A methionine in a loop of the target, YbaB from Actinoplanes philippinensis, offers its hydrophobic side chain where an exposed strand edge lies beside a helix. Our 77-residue minibinder meets this site with its second helix and third strand.

Target sequence: MTVPADFHRLAADAEAGLHAMQQAAEKLGSRTVESRSADGSVTAVASLHGRMTELSLRHDALRTYDSESLGEAIADTIRAAQLQARSAYETEVRQSTPAAVGRYLDLLREACES

Starting binder: MKEILEKILESEDYEVEVEEDDDKIIVRLRYKDPEEEFTNEKIRDFVLYLVDKGDLGDYDFKGRIDEDNGLTITIYR

Structure prediction before any mutation:
């Protein structure tokens, strides 16, 4: 019976692809996304792994915010940057997944869900 | 301003280093416990504290989280 594909070659290709994906994922961690408050006085930067890496405050932020609303603006700006980073990471991983790796991962998922 | 910042940021939980140059002040914070981390809420609270107690409303400033679980705050004059 010759119906099954060459599973060993697929596994080898998937393993090489996983190493490349690991290297790409590490480089994605050095990429960042930025979010700004509505007035632009608060800026947050997050890596694609979702970690905030930078928070900036312009000197004129207190013209727009009082103490309580400044705290809310900071929190909202950080959250927005982290959400954008998560979305970008998921998109880049999906677009960077080689077809062979995707098929191999699907096979593993189906085996584990039995 | 260096001594004032060192005093208002004094804590048993982290180490504080303040460096003052001609046009900027650099504040470095690092938790003594390596399992502690600067969460978003802690960073927000530090920023609000510095704005209030450090009178930073007239300066641009930037906080950056280091890879070794540190927080570096740069205040530009």
């Amino acid at each position: 019976m010759t119906v099954p594909a060459d599973f060993h070659r697929l596994a080898a290709d998937a393993e090489a692809g996983l190493h490349a994906m690991q290297q790409a994922a590490e480089k994605l961690g050095s990429r960042t996304v930025e979010s700004r408050s509505a007035d632009g006085s608060v800026t947050a930067v997050a890596s694609l792994h979702g970690r905030m890496t930078e928070l900036s405050l312009r000197h004129d932020a207190l013209r727009t915010y009082d103490s309580e609303s400044l705290g809310e603006a900071i929190a909202d700006t950080i959250r927005a940057a982290q959400l954008q980073a998560r979305s970008a990471y998921e998109t880049e991983v999906r677009q960077s997944t080689p077809a062979a790796v995707g098929r191999y991962l699907d096979l593993l998922r189906e085996a584990c869900e039995s | 301003m260096k001594e004032i910042l060192e005093k208002i940021l004094e804590s048993e939980d982290y180490e504080v280093e303040v460096e003052e140059d001609d046009d900027k002040i650099i504040v470095r914070l690092r938790y003594k416990d390596p399992e502690e981390e600067f969460t978003n809420e802690k960073i927000r609270d530090f920023v609000l504290y510095l704005v209030d107690k450090g009178d930073l409303g007239d300066y641009d400033f930037k906080g950056r989280i280091d890879e070794d679980n540190g927080l570096t705050i740069t205040i530009y004059r």

Every structure and change in binding here is a computed prediction, not an observation. Residues belong to the binder unless marked as the target's. Each variant is built on the running best, initially the starting design.

Problem: Loop residue Y59 grazes target L57, R58 and H59, while D60 hydrogen-bonds to target H59. On the strand, F61 pairs backbones with target L57 and rests against it. What's the verdict on Y59->V + D60->L + F61->Y?

Solution: Very unfavourable, with far weaker predicted binding. No reliable bound arrangement emerges. Leucine cannot make aspartate's side-chain hydrogen bonds, which may matter, but any of the three could be responsible.

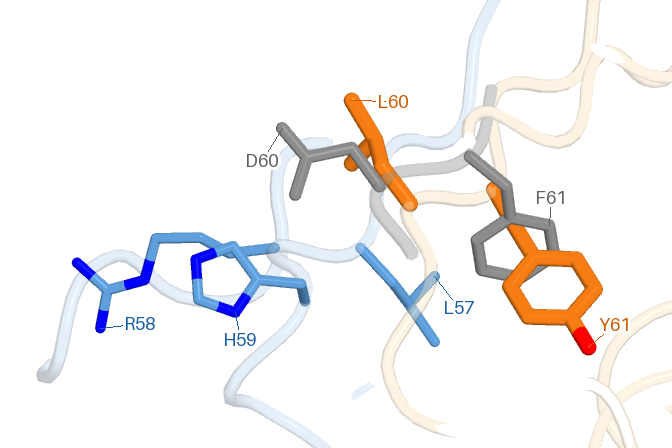
D60->L and F61->Y beside target L57, R58 and H59, with old side chains gray, new ones orange and target residues blue. In every panel, a dashed line is a polar contact in that particular model; the text follows the consensus of the predictions, so the two can differ.

Problem: Loop residue D58 brushes target H59, and strand residue R64 forms a salt bridge with target E54. Would D58->Y + R64->Y help or hurt the interaction?

Solution: Hurt, the prediction says. The binder's placement becomes uncertain, perhaps because two bulky rings replace charges suited to an exposed surface.

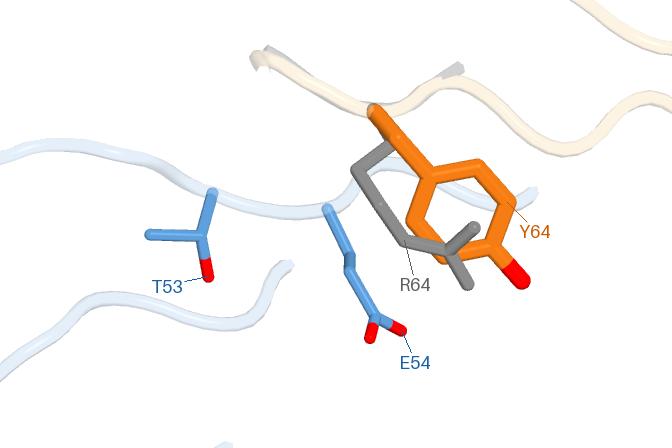
R64->Y beside target T53 and E54.

Problem: V51, in the helix, leans on target L62. How does V51->P compare with the running best in affinity?

Solution: It is predicted to fall short. The complex is poorly defined, plausibly because proline lacks the backbone hydrogen that a helix uses.

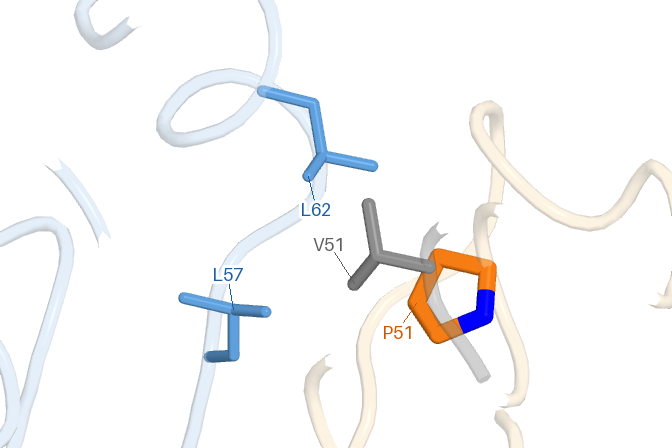
V51->P beside target L57 and L62.

Problem: Helix residue R44 lies against target G71 and I74, and strand residue G63 pairs with target L55. What does R44->V + G63->E do to the strength of the complex?

Solution: Nothing notable in the prediction, so neither is kept. V44 retains only target I74, and E63 preserves the pairing, presumably because that needs only backbone atoms. D60 gains contact with target R58, while D66 loses its hydrogen bond to target R51.

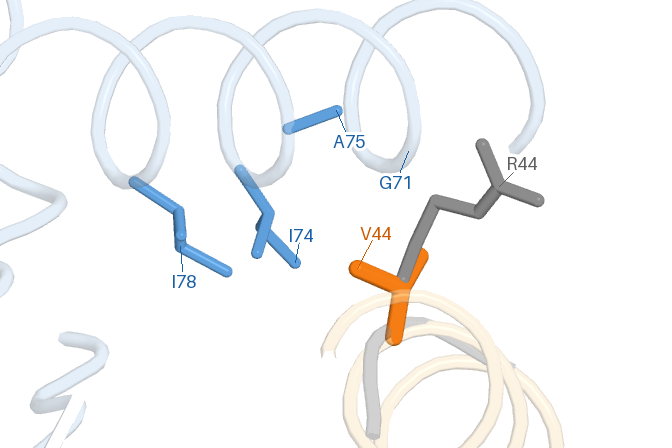
R44->V beside target G71, I74, A75 and I78.

Problem: Helix residue I43 presses on target M52, our loop methionine. Loop residue G57 skims target H59 and L62, and the backbone of strand residue D66 bonds to target R51. What's the verdict on I43->S + G57->K + D66->W?

Solution: Strongly unfavourable for computed binding. No dependable complex remains to inspect, but a small polar serine probably covers methionine poorly. The other substitutions may contribute.

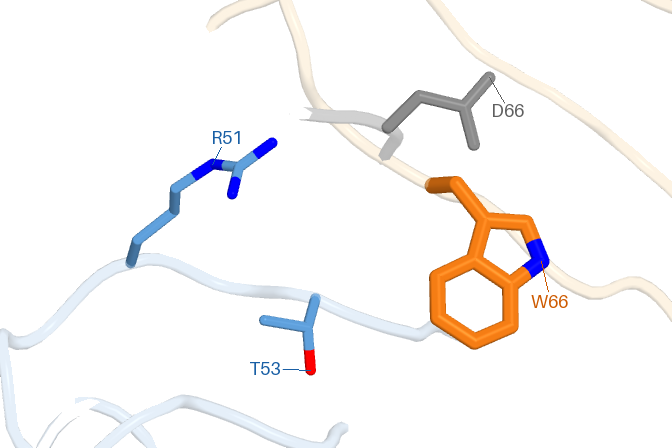
D66->W, laid onto the earlier design's pose, beside target R51 and T53.

Problem: D60 bonds to target H59, and F61 pairs with target L57. Would D60->V + F61->W help or hurt?

Solution: Hurt badly, by prediction. The binder finds no clear placement. Lost hydrogen bonds, an oversized ring, or both could explain it.

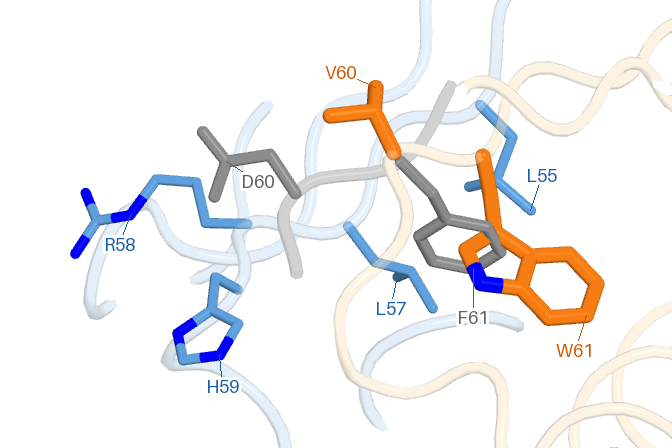
D60->V and F61->W beside target L55, L57, R58 and H59.

Problem: I43 sits against target M52. How does I43->R alone compare with the running best?

Solution: Its expected affinity falls far short. The bound geometry is unresolved, but this lone substitution suggests that a long, charged side chain is unwelcome on that hydrophobic patch.

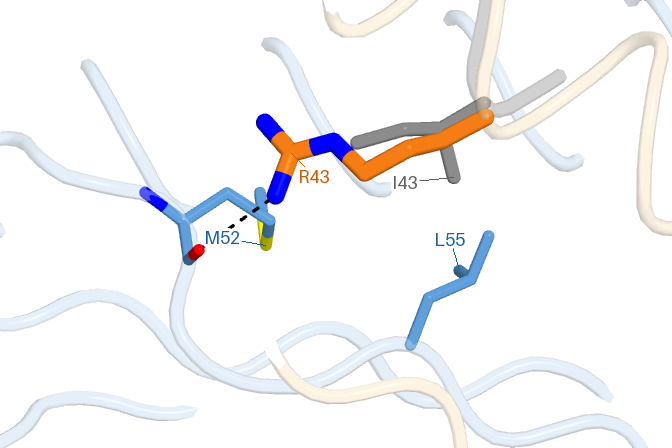
I43->R beside target M52 and L55.

Problem: Next to I43 and its partner, target M52, R44 touches target G71 and I74. What does I43->K + R44->E do to the complex?

Solution: It greatly weakens the modelled complex. No trustworthy arrangement results. Charge at position 43 is again a likely cause, though the charge reversal next door may add to it.

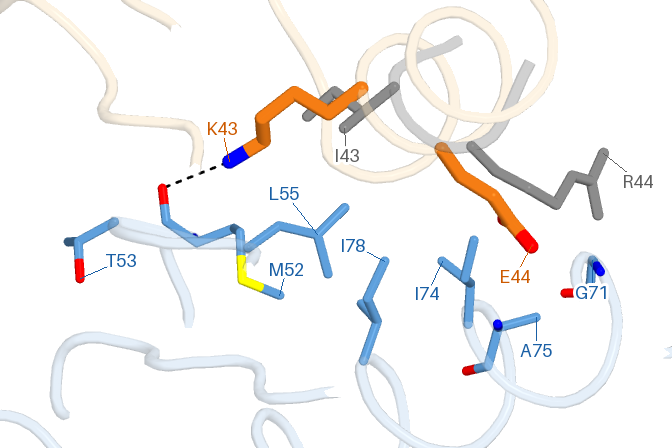
I43->K and R44->E beside target M52, L55, G71 and I74.

Problem: Helix residue N40 touches target I78 and hydrogen-bonds to target Q82. Strand residue I65 contacts target R51 and M52 and pairs with target T53. What's the verdict on N40->K + I65->M?

Solution: Unfavourable, with weaker predicted binding. The placement is too uncertain for contacts to explain why.

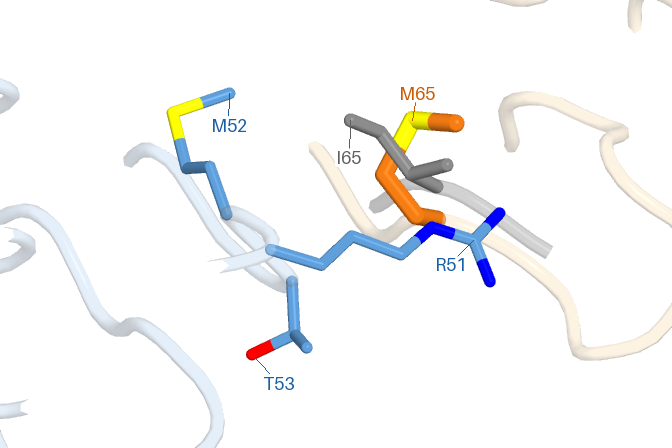
I65->M beside target R51, M52 and T53.

Problem: Return to I43, resting on target M52. Would I43->V help or hurt?

Solution: Help, in the prediction, and this becomes the running best. V43 keeps target M52, D60 reaches target R58, and D68 forms a salt bridge with target R51. V47 loses target I74, while I65 and D66 lose target R51. A smaller side chain that stays hydrophobic may let the binder settle differently.

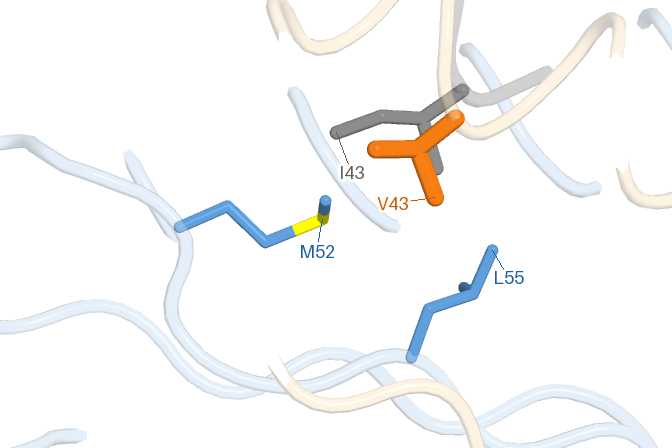
I43->V beside target M52 and L55.

Problem: F61 and G63 pair backbones with target L57 and L55. How does F61->Y + G63->K compare with the running best, now carrying V43?

Solution: It falls far short in computed affinity. No convincing complex forms. Every variant enlarging F61 has fared badly, suggesting limited room, although none changes that position alone.

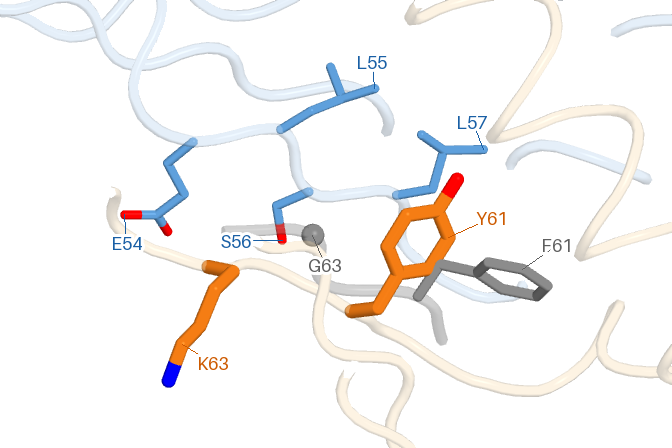
F61->Y and G63->K beside target E54, L55, S56 and L57.

Problem: R44 contacts target G71 and I74, while G57 only brushes target H59 and L62. What does R44->L + G57->S do to the complex?

Solution: It is predicted to weaken it. L44 keeps only target I74, and S57 settles against target L62. The likely cost lies elsewhere: N40 loses its hydrogen bond to target Q82, and D68 its salt bridge with target R51.

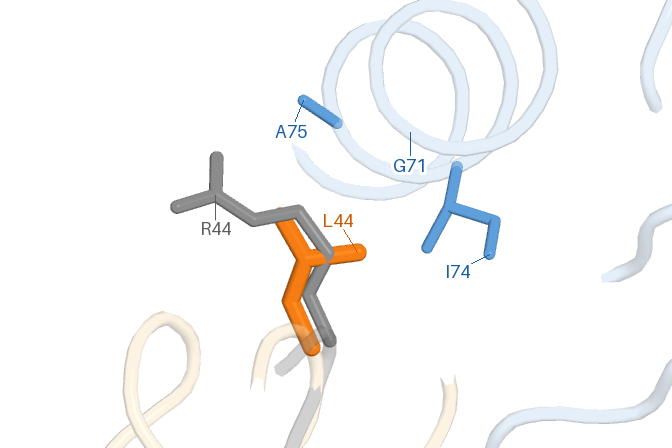
R44->L beside target G71, I74 and A75.

Problem: N40 meets target I78 and Q82, and F61 pairs with target L57. What's the verdict on N40->K + F61->I?

Solution: Favourable: predicted binding improves, and both join the running best. K40 keeps asparagine's contacts and adds target M52, while I61 preserves the pairing. V47 gains target L55 and L57, L48 gains target I74, and R44 loses target G71.

Lysine's long hydrocarbon stem may cover the methionine, and a smaller residue at 61 may let the helix approach the target's strand. Yet K40 also appeared in a losing variant, so neither substitution earns sole credit.

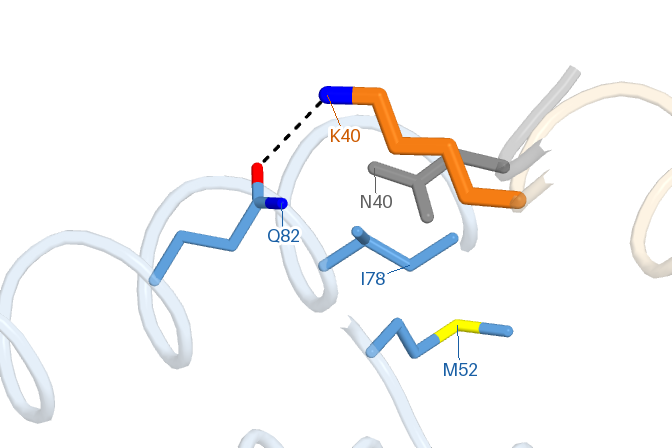
N40->K beside target M52, I78 and Q82.

Problem: Helix residue V47 touches target L55 and L57. G63 pairs with target L55, and I65 pairs with target T53 while touching target M52. Would V47->A + G63->I + I65->M help or hurt?

Solution: Help, as modelled, and all three are carried forward. A47 only grazes the target, both backbone pairings persist, and M65 adds packing against target T53. Isoleucine favours strands more than glycine does, and alanine may make room for it. M65 also appeared in an earlier loss, so context probably matters.

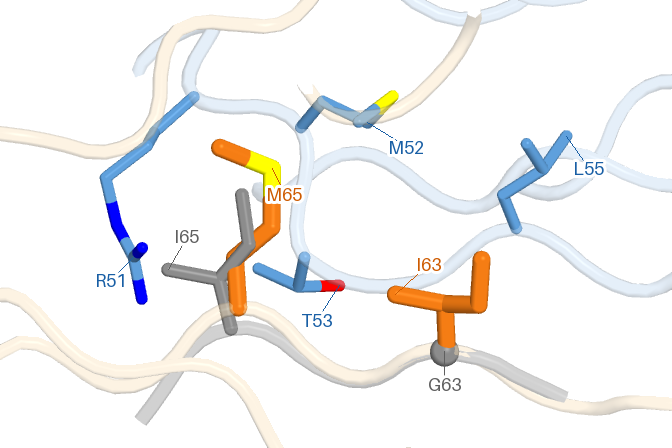
G63->I and I65->M beside target R51, M52, T53 and L55.

Problem: Helix residue D52 scarcely reaches target S67. How does D52->E compare with the running best?

Solution: It matches it closely in predicted affinity and is not kept. The longer glutamate hydrogen-bonds to target S67, but competition from water may leave little net gain.

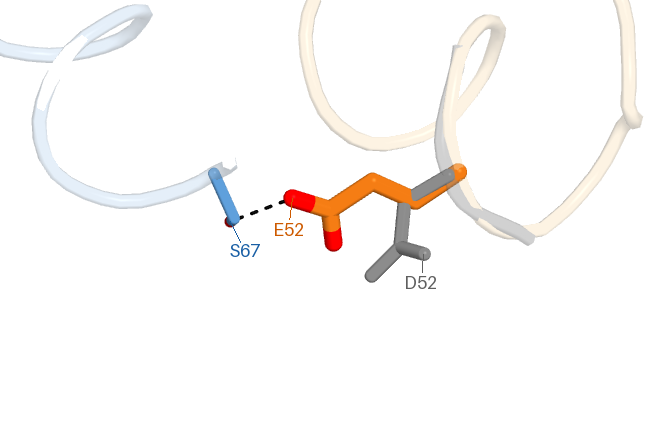
D52->E beside target S67.

Problem: R64 now makes only glancing contact with target T53 and E54. What does R64->K do to the complex?

Solution: Nothing notable is predicted, so R64 stays. Lysine's contact is equally light, and exchanging positive side chains at such a marginal position presumably matters little.

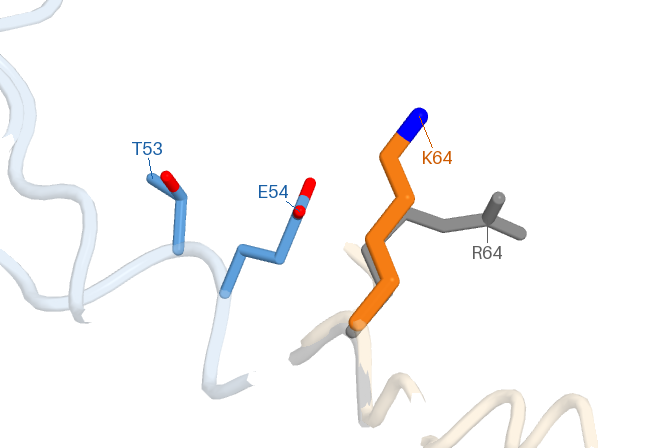
R64->K beside target T53 and E54.

The overall best design carries N40->K + I43->V + V47->A + F61->I + G63->I + I65->M. Its predicted binding is far better than the starting design's, and its interface is modelled with confidence.

Final binder: MKEILEKILESEDYEVEVEEDDDKIIVRLRYKDPEEEFTKEKVRDFALYLVDKGDLGDYDIKIRMDEDNGLTITIYR

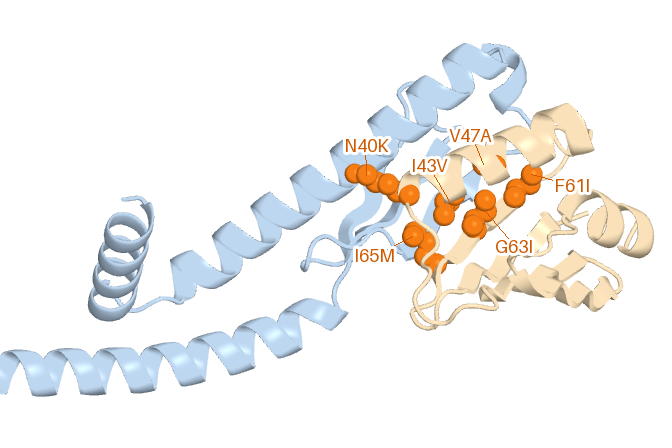
The whole final complex, with the target pale blue, the binder pale orange and side chains that differ from the start as orange spheres.

So what does this target want? The predictions favour a strand whose positions 61, 63 and 65 pair with the backbone of target L57, L55 and T53, with isoleucine, isoleucine and methionine in the best combination found. Just before that strand, they favour keeping D60 to hydrogen-bond with target H59.

From the helix, they favour a compact hydrophobic residue at 43 against target M52 and L55, the best-isolated lesson here. Around it, K40 spans target M52, I78 and Q82, a small alanine suffices at 47, R44 and L48 cover target I74, and V51 meets target L62.

They disfavour positive charge at 43, proline at 51 and, less certainly, larger rings at 61 or hydrophobic replacements for D60. An extra hydrogen bond from position 52 brings no clear predicted gain.